# Reading a minibinder interface, mutation by mutation

The target is the cyanophycin synthase-like N-terminal domain-containing protein from *Parvibacter caecicola*.

Target sequence: MQLTTAMLKMPMKTDNPPFLFVEKVQFGAGRMTVLVRMASQAAETTPQQVRLLLERYPDLPHHACVNDEGPTFAAVMDHTSTAHLLEHLIISQQLRLSPAAPAFSASAPVPLYFRGATTWVSRAEGRARIEVDFADDLIALEALHNALADLSCLAP

Starting minibinder: MLIDELRKIFEEEFGDNEERMEEVIEKFLDLIRIVEDYPLKDEEAIKRYARMFRKYLERYKEKLKKQ

Structure prediction before any mutation:
Amino acid sequence: MQLTTAMLKMPMKTDNPPFLFVEKVQFGAGRMTVLVRMASQAAETTPQQVRLLLERYPDLPHHACVNDEGPTFAAVMDHTSTAHLLEHLIISQQLRLSPAAPAFSASAPVPLYFRGATTWVSRAEGRARIEVDFADDLIALEALHNALADLSCLAP
Amino acid sequence: MLIDELRKIFEEEFGDNEERMEEVIEKFLDLIRIVEDYPLKDEEAIKRYARMFRKYLERYKEKLKKQ
């Protein structure tokens, strides 16, 4: 998809999913930070949301992911924070948009080309910080917009 | 101002075409709107968006060549 066409076809870039609100986006040196607020009833993923996303994101289960349950995102993806899911959607979008990104191997857990981390700022308020590596800030921004649009399609 | 900088960059690449300039810049501003909402005064932000816009225009030029 051409850059201009993808940008024009984005839902309004102000259209956050109804259950997740982007409060701030910042670019640092090679790292994009996204601060989000999630509605309490939708702060965590469900197996049904993830199942629908797998049709569009078949790579998700194979993403390297630091967690307490297993070696990849597969171990937690249907019971983690929605902010954590968004992190991995952004990573997936950057891989498909980046012509120089290394090939992804789906046969075993592998380190991702773009590392990420998601942490709670305030669990009580549903506020989290998403951090993701990037190589090209324009691509990272497009990836964020595409990931938010895909997440919006799963609104409860 | 960010807008003035974007206009200068566009004119460097495509000359004085006000209608195309407004269309392209508006689409670019729509893309960056989700990022911190004070690019108009922050010099670091203006430099980042200027760099980003130059890349945006390079992709735009490549799209035009394919048509």

All structures and binding effects here are predicted by a model, and none is an experimental finding.

## 1. K27->F + E36->N + M52->K

This design ranks lower than the starting binder, our first reference. In the binder's second helix, F27 reaches target E142 and H145, where lysine had no lasting contact. In the following loop, however, E36 lay against target K24 and Q26 and made a backbone hydrogen bond with V25, whereas asparagine only grazes E23.

In the fourth helix, K52 turns methionine's packing against target D137 into a salt bridge and keeps L138. The binder repositions, and its R48 and R51 lose their own bridges to D137. The mutations share the result, and all are dropped.

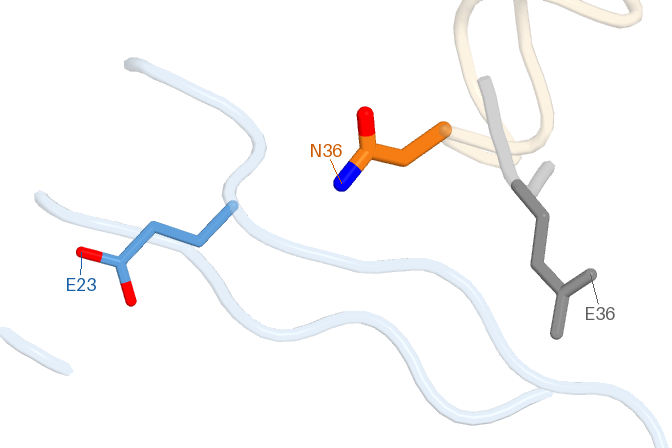
E36->N near target E23, with the old binder overlaid on the new pose, the old side chain gray, the new one orange and target residues blue. Throughout, dashed lines are the polar contacts of just the one model drawn; the text follows the consensus of the predictions, so the two can differ.

## 2. K63->E

The calculation strongly disfavors this charge reversal in the fourth helix. Binder K63 had no persistent contact with the target, and with glutamate the model cannot place the binder reliably. Contacts therefore offer no explanation, and lysine stays.

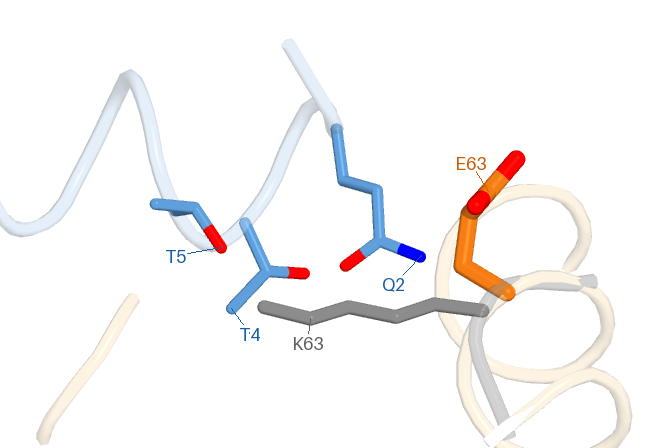
K63->E overlaid on the earlier design's pose, with target Q2, T4 and T5.

## 3. E26->Q

Removing this charge from the second helix is predicted to strengthen binding. Glutamate made no stable contact, while glutamine lightly brushes target L3, M7, L8 and M12. Nearby, binder E22 gains contact with target M1 and Q2, including a hydrogen bond to the Q2 backbone.

Glutamine is about the same size as glutamate, but a neutral amide is easier to take out of water, so it plausibly suits these hydrophobic neighbors better. This design becomes the reference.

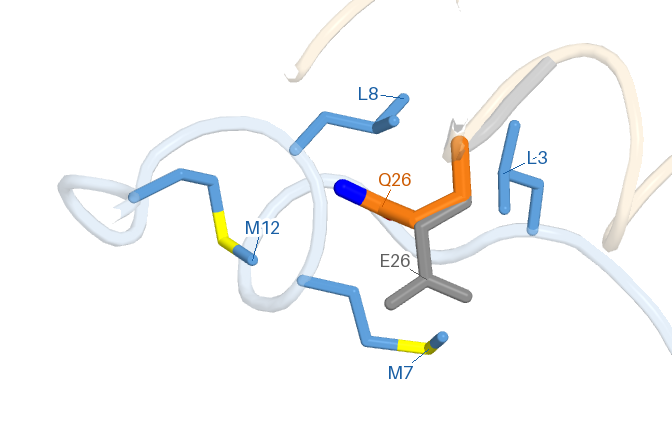
E26->Q with target L3, M7, L8 and M12, the old binder overlaid on the new pose.

## 4. L31->I

This design ranks far lower. Leucine, in the second helix, rests against L141, E142 and H145 of a target helix, and hydrogen-bonds to H145 through its backbone. Isoleucine keeps only L141. As the binder moves, its M52 gains target L141 and its E22 lets go of M1 and Q2.

Isoleucine branches closer to the backbone than leucine, which may spoil the fit in this particular sequence. L31 is retained.

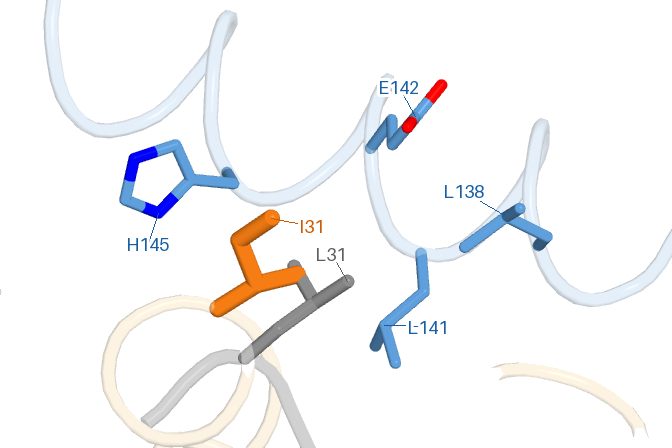
L31->I with target L138, L141, E142 and H145.

## 5. E22->Y

The ranking hardly moves. From the second helix, binder E22 touches target M1, Q2 and L3 and hydrogen-bonds to the backbone of Q2 and L3, while tyrosine merely skims Q2. Since giving up these interactions costs so little, they probably contribute little overall. The reference is unchanged.

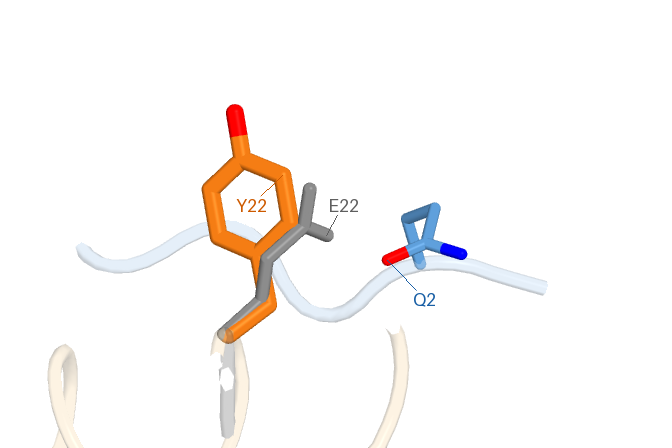
E22->Y beside target Q2, the old binder overlaid on the new pose.

## 6. R59->Y

Tyrosine here is predicted to weaken binding greatly. Arginine, in the fourth helix, does two jobs: it lies along target L138 and forms a salt bridge with E142. Tyrosine preserves the L138 contact but has no positive charge to offer E142.

The binder also shifts, separating its I3 from target L8 and its E22 from M1. The lost charge pair may have helped set the binder's orientation. R59 stays.

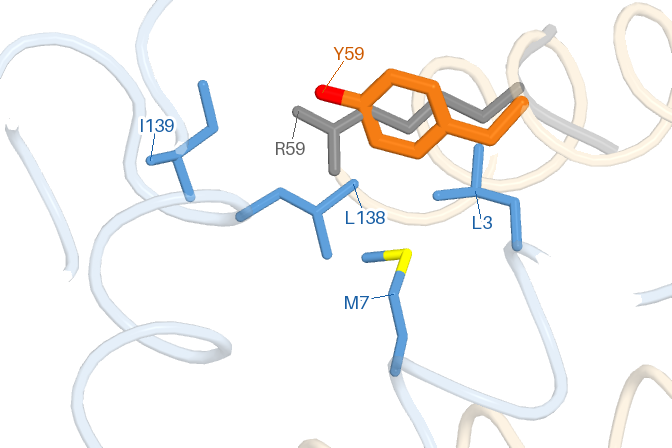
R59->Y with target L3, M7, L138 and I139, the old binder overlaid on the new pose.

## 7. V35->M + E36->P + K65->A

The combination is disfavored by the calculation. In the binder's loop, M35 meets the same target residues as valine did: V25, F27 and L141. P36 spreads across target E23, K24 and V25 but loses glutamate's backbone hydrogen bond with V25; proline has no backbone NH to donate. Position 65, in the fourth helix, has no lasting contact with either side chain.

Binder L31 also loses its hydrogen bond to target H145. These losses may matter, but no single mutation can be blamed, and the set is discarded.

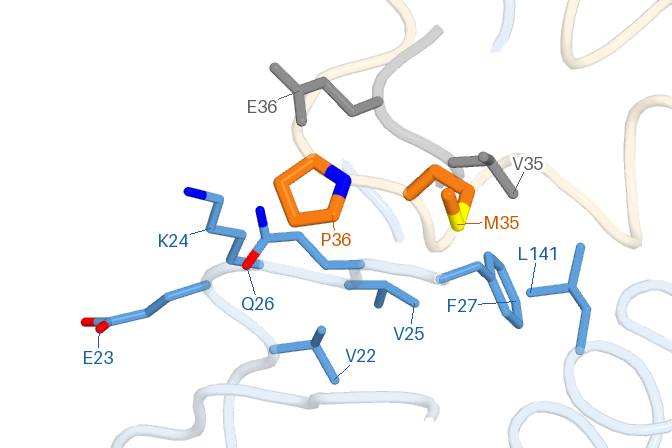
V35->M + E36->P with target V22 through F27 and L141.

## 8. L29->F

This design ranks about level with the reference. Both side chains reach from the second helix to target L8, so the larger ring finds no new partner. Binder D30 and R33 lose their contacts with target M12 at no evident cost. L29 remains.

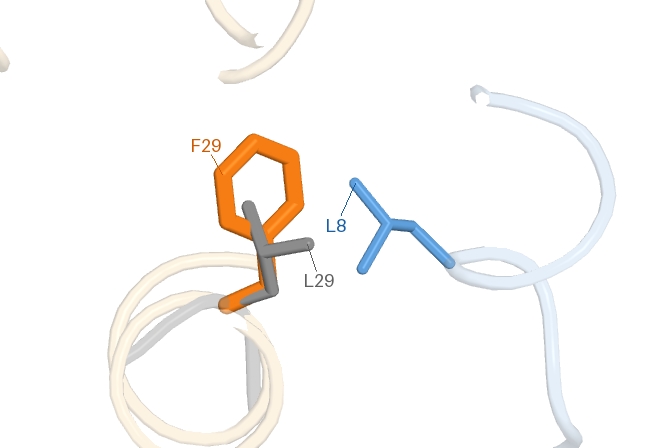
L29->F next to target L8.

## 9. I32->L

The calculation has no real preference here. Isoleucine, in the second helix, sits firmly against target L141, which leucine only just reaches. Binder R48 gains a hydrogen bond to the backbone of target G28, while binder L31 loses E142 and the D30 and R33 contacts with M12 disappear. Gains and losses may roughly cancel, and I32 is kept.

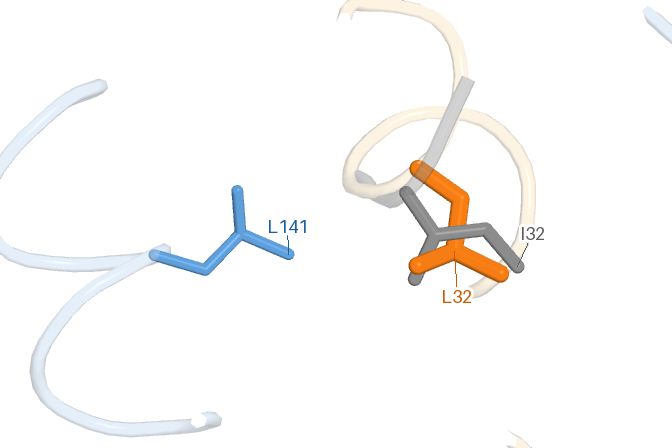
I32->L next to target L141.

## 10. L31->I + V35->M + L64->K

Together these leave predicted binding essentially unchanged. I31 now holds all of leucine's partners, target L141, E142 and H145, though without the hydrogen bond. M35 again keeps target V25, F27 and L141, and position 64, in the fourth helix, makes no steady contact before or after. The binder settles differently, bringing its F28 onto target L138.

L31->I alone was very costly in design 4, so its effect depends on context, although we cannot tell which companion mutation compensates. None is carried forward.

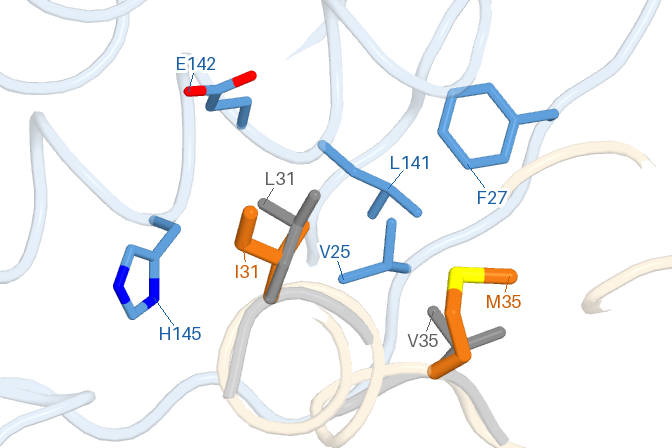
L31->I + V35->M with target V25, F27, L141, E142 and H145, the old binder overlaid on the new pose.

## 11. E22->W

Tryptophan ranks about the same as glutamate. It exchanges the hydrogen bonds at the target's N-terminus for nonpolar contact with L3 and M7, while binder D30 loses target M12. As with tyrosine, the position seems tolerant of very different chemistry. The reference stands.

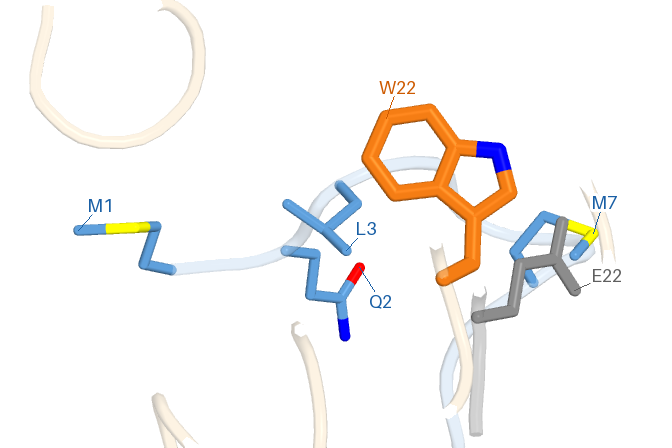
E22->W with target M1, Q2, L3 and M7.

## 12. M52->L

Predicted binding weakens. Leucine touches target D137 and L138 just as methionine does, but the binder moves, gaining a salt bridge from its R33 to target D15 and losing its E22 contacts with M1 and Q2.

The local contacts do not explain the decline. One possibility is that methionine's flexible, unbranched chain fits the target helix more easily. M52 stays.

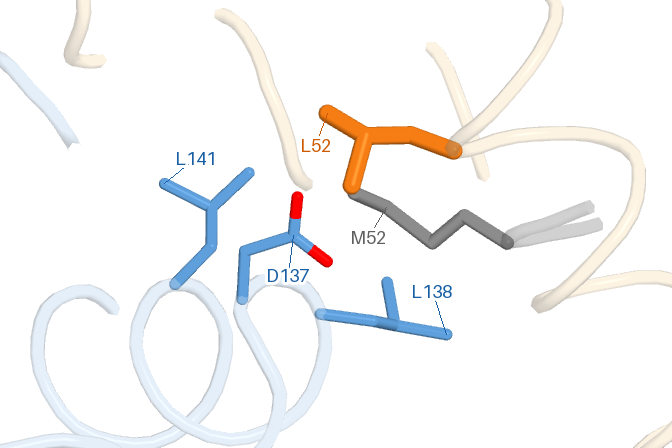
M52->L with target D137, L138 and L141.

## 13. L29->I

This swap is neither favored nor disfavored. Isoleucine keeps leucine's contact with target L8, and the rest of the interface holds. All the hydrophobic shapes tried here seem to serve about equally, so the reference keeps L29.

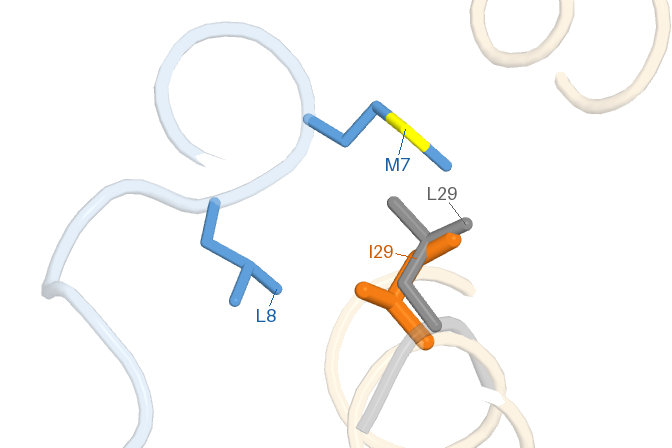
L29->I with target M7 and L8.

## 14. E22->V + I34->V + E36->P

This design ranks higher and becomes the reference. Binder V22 trades glutamate's hydrogen bonds for packing against target L3, T4 and L8. In the loop, I34 touched target V22, V25 and H145, whereas the smaller V34 nestles among L144, H145 and L148. P36 lies against target V22 and E23, giving up K24 and the hydrogen bond with V25.

The binder adopts a new position, in which its I3, R7 and E18 reach target M10, T5 and T4, respectively, while its L29 and D30 leave L8 and M12. The compact nonpolar side chains may allow a snugger fit, but the credit belongs to the set: E36->P was also part of the lower-ranked design 7.

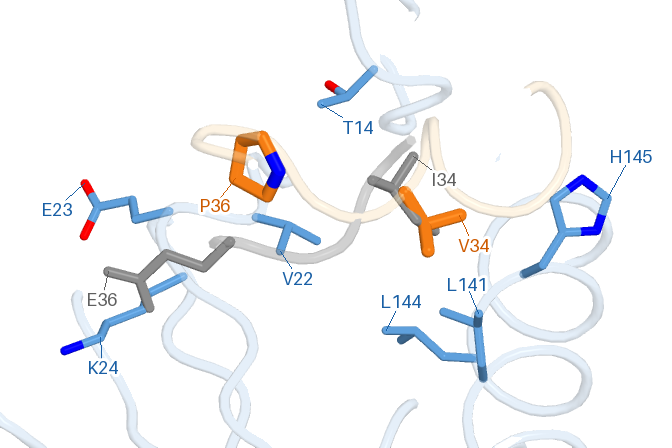
I34->V + E36->P with target T14, V22, E23, K24, L141, L144 and H145, the old binder overlaid on the new pose.

## 15. I25->N + L31->A + R33->Y

These second-helix mutations are strongly disfavored. Polar N25 touches target M7, where isoleucine covered L8. A31 loses leucine's entire patch of target L141, E142 and H145. Y33 gives up arginine's contact with target P11 and salt bridge with D15, instead meeting K13, L144, H145 and L148 and hydrogen-bonding to N16.

The binder is displaced, and its I3, R7 and E18 lose their recently gained contacts. Removing hydrophobic packing and a charge pair may outweigh what tyrosine adds, though the effects cannot be separated. The reference is retained.

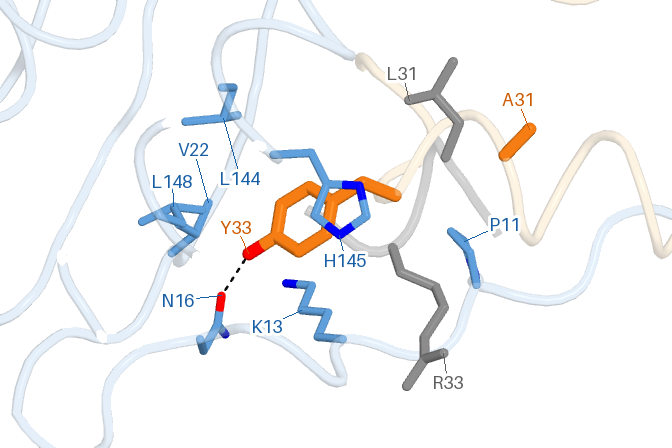
R33->Y + L31->A with target P11, K13, N16, V22, L144, H145 and L148.

## 16. R7->I

The calculation favors this mutation in the first helix. Arginine lay against target T5, while isoleucine reaches L8, a natural partner for a nonpolar side chain. Binder M21, Y49 and Y56 also gain contact with target T4, F27 and L138, respectively, although binder E18 loses a hydrogen bond to the T5 backbone.

Better hydrophobic packing is the likely reason. I7 joins the reference.

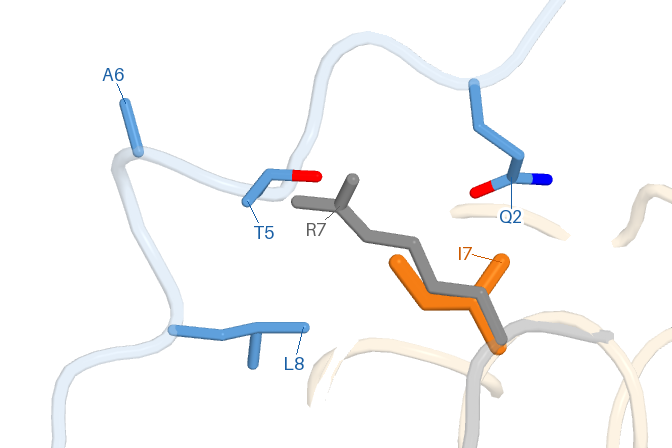
R7->I with target Q2, T5, A6 and L8.

## 17. P39->D

Aspartate in the third helix is predicted to strengthen binding. Proline had no sustained contact, but D39 rests against target K24 and hydrogen-bonds to the backbone of V25.

The edge of a strand offers backbone groups to polar partners, and binder E36 bonded to this same residue before it became proline. D39 plausibly helps by engaging it again, and this design becomes the reference.

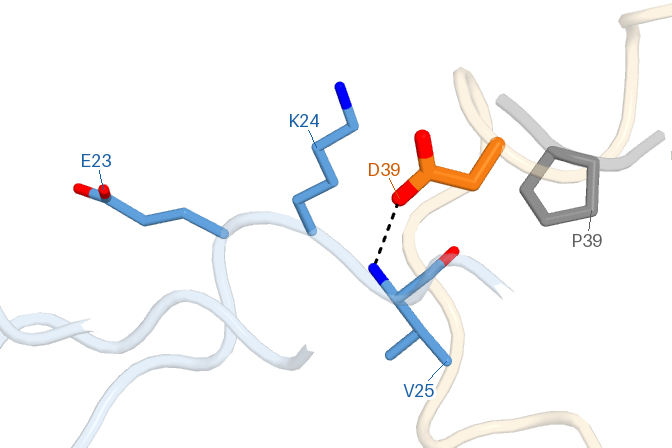
P39->D with target E23, K24 and V25.

## 18. I3->L

The rank is practically unchanged. Isoleucine, in the first helix, makes only glancing contact with target L8 and M10, while leucine sits more fully on L8. The extra contact apparently adds little, and I3 stays.

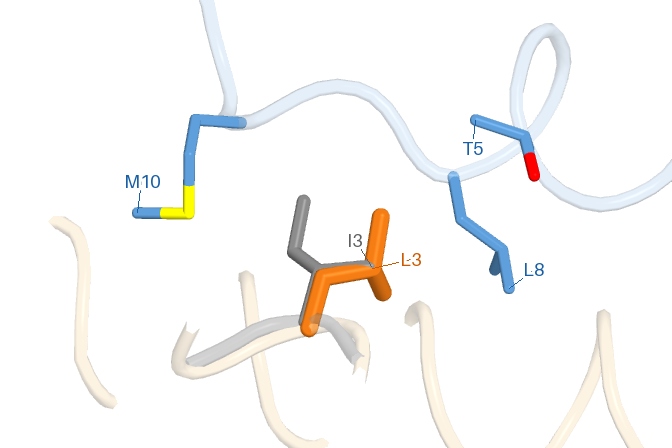
I3->L with target T5, L8 and M10.

## What the target wants from a binder

Design 17 is the best overall. It carries R7->I + E22->V + E26->Q + I34->V + E36->P + P39->D and ranks far above the start, with a confidently predicted interface.

Final minibinder: MLIDELIKIFEEEFGDNEERMVEVIQKFLDLIRVVPDYDLKDEEAIKRYARMFRKYLERYKEKLKKQ

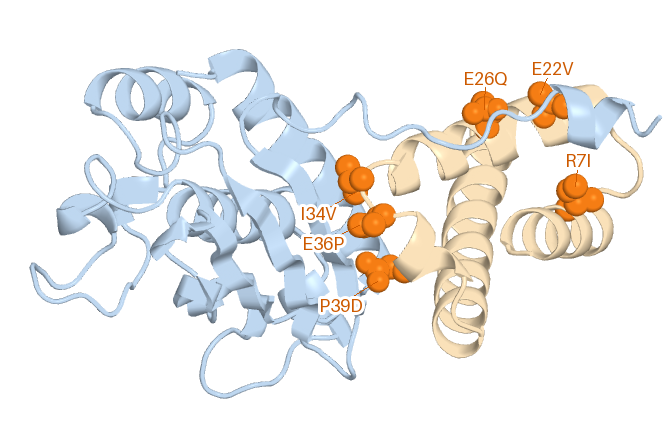
The whole final complex, with the target pale blue, the binder pale orange and side chains that differ from the start as orange spheres.

Along the target helix from D137 to L148, the predictions favor hydrophobic packing bordered by positive charge. Binder L31, I32, V34 and M52 cover target L138, L141, L144, H145 and L148 between them. Binder R48 and K55 pair with target D137, K55 also with D136, and R59 with E142.

At the target strand from V22 to F27, they favor nonpolar contact from binder V35, P36 and Y49, with a short polar side chain, D39, bonding to the V25 backbone. Near target M7 and L8, uncharged residues fare well: binder I7, V22 and I25 supply packing, and Q26 hydrogen-bonds to the K9 backbone. In the adjoining target loop, binder R33 pairs with D15 and binder D37 with K13.

The predictions argue against tyrosine at binder position 59, glutamate at 63, and leucine at 52 or isoleucine at 31 as lone mutations. They also disfavor the set that strips large hydrophobic side chains from positions 25 and 31 while replacing R33. Aromatic bulk at 22 or 29 brings no computed gain.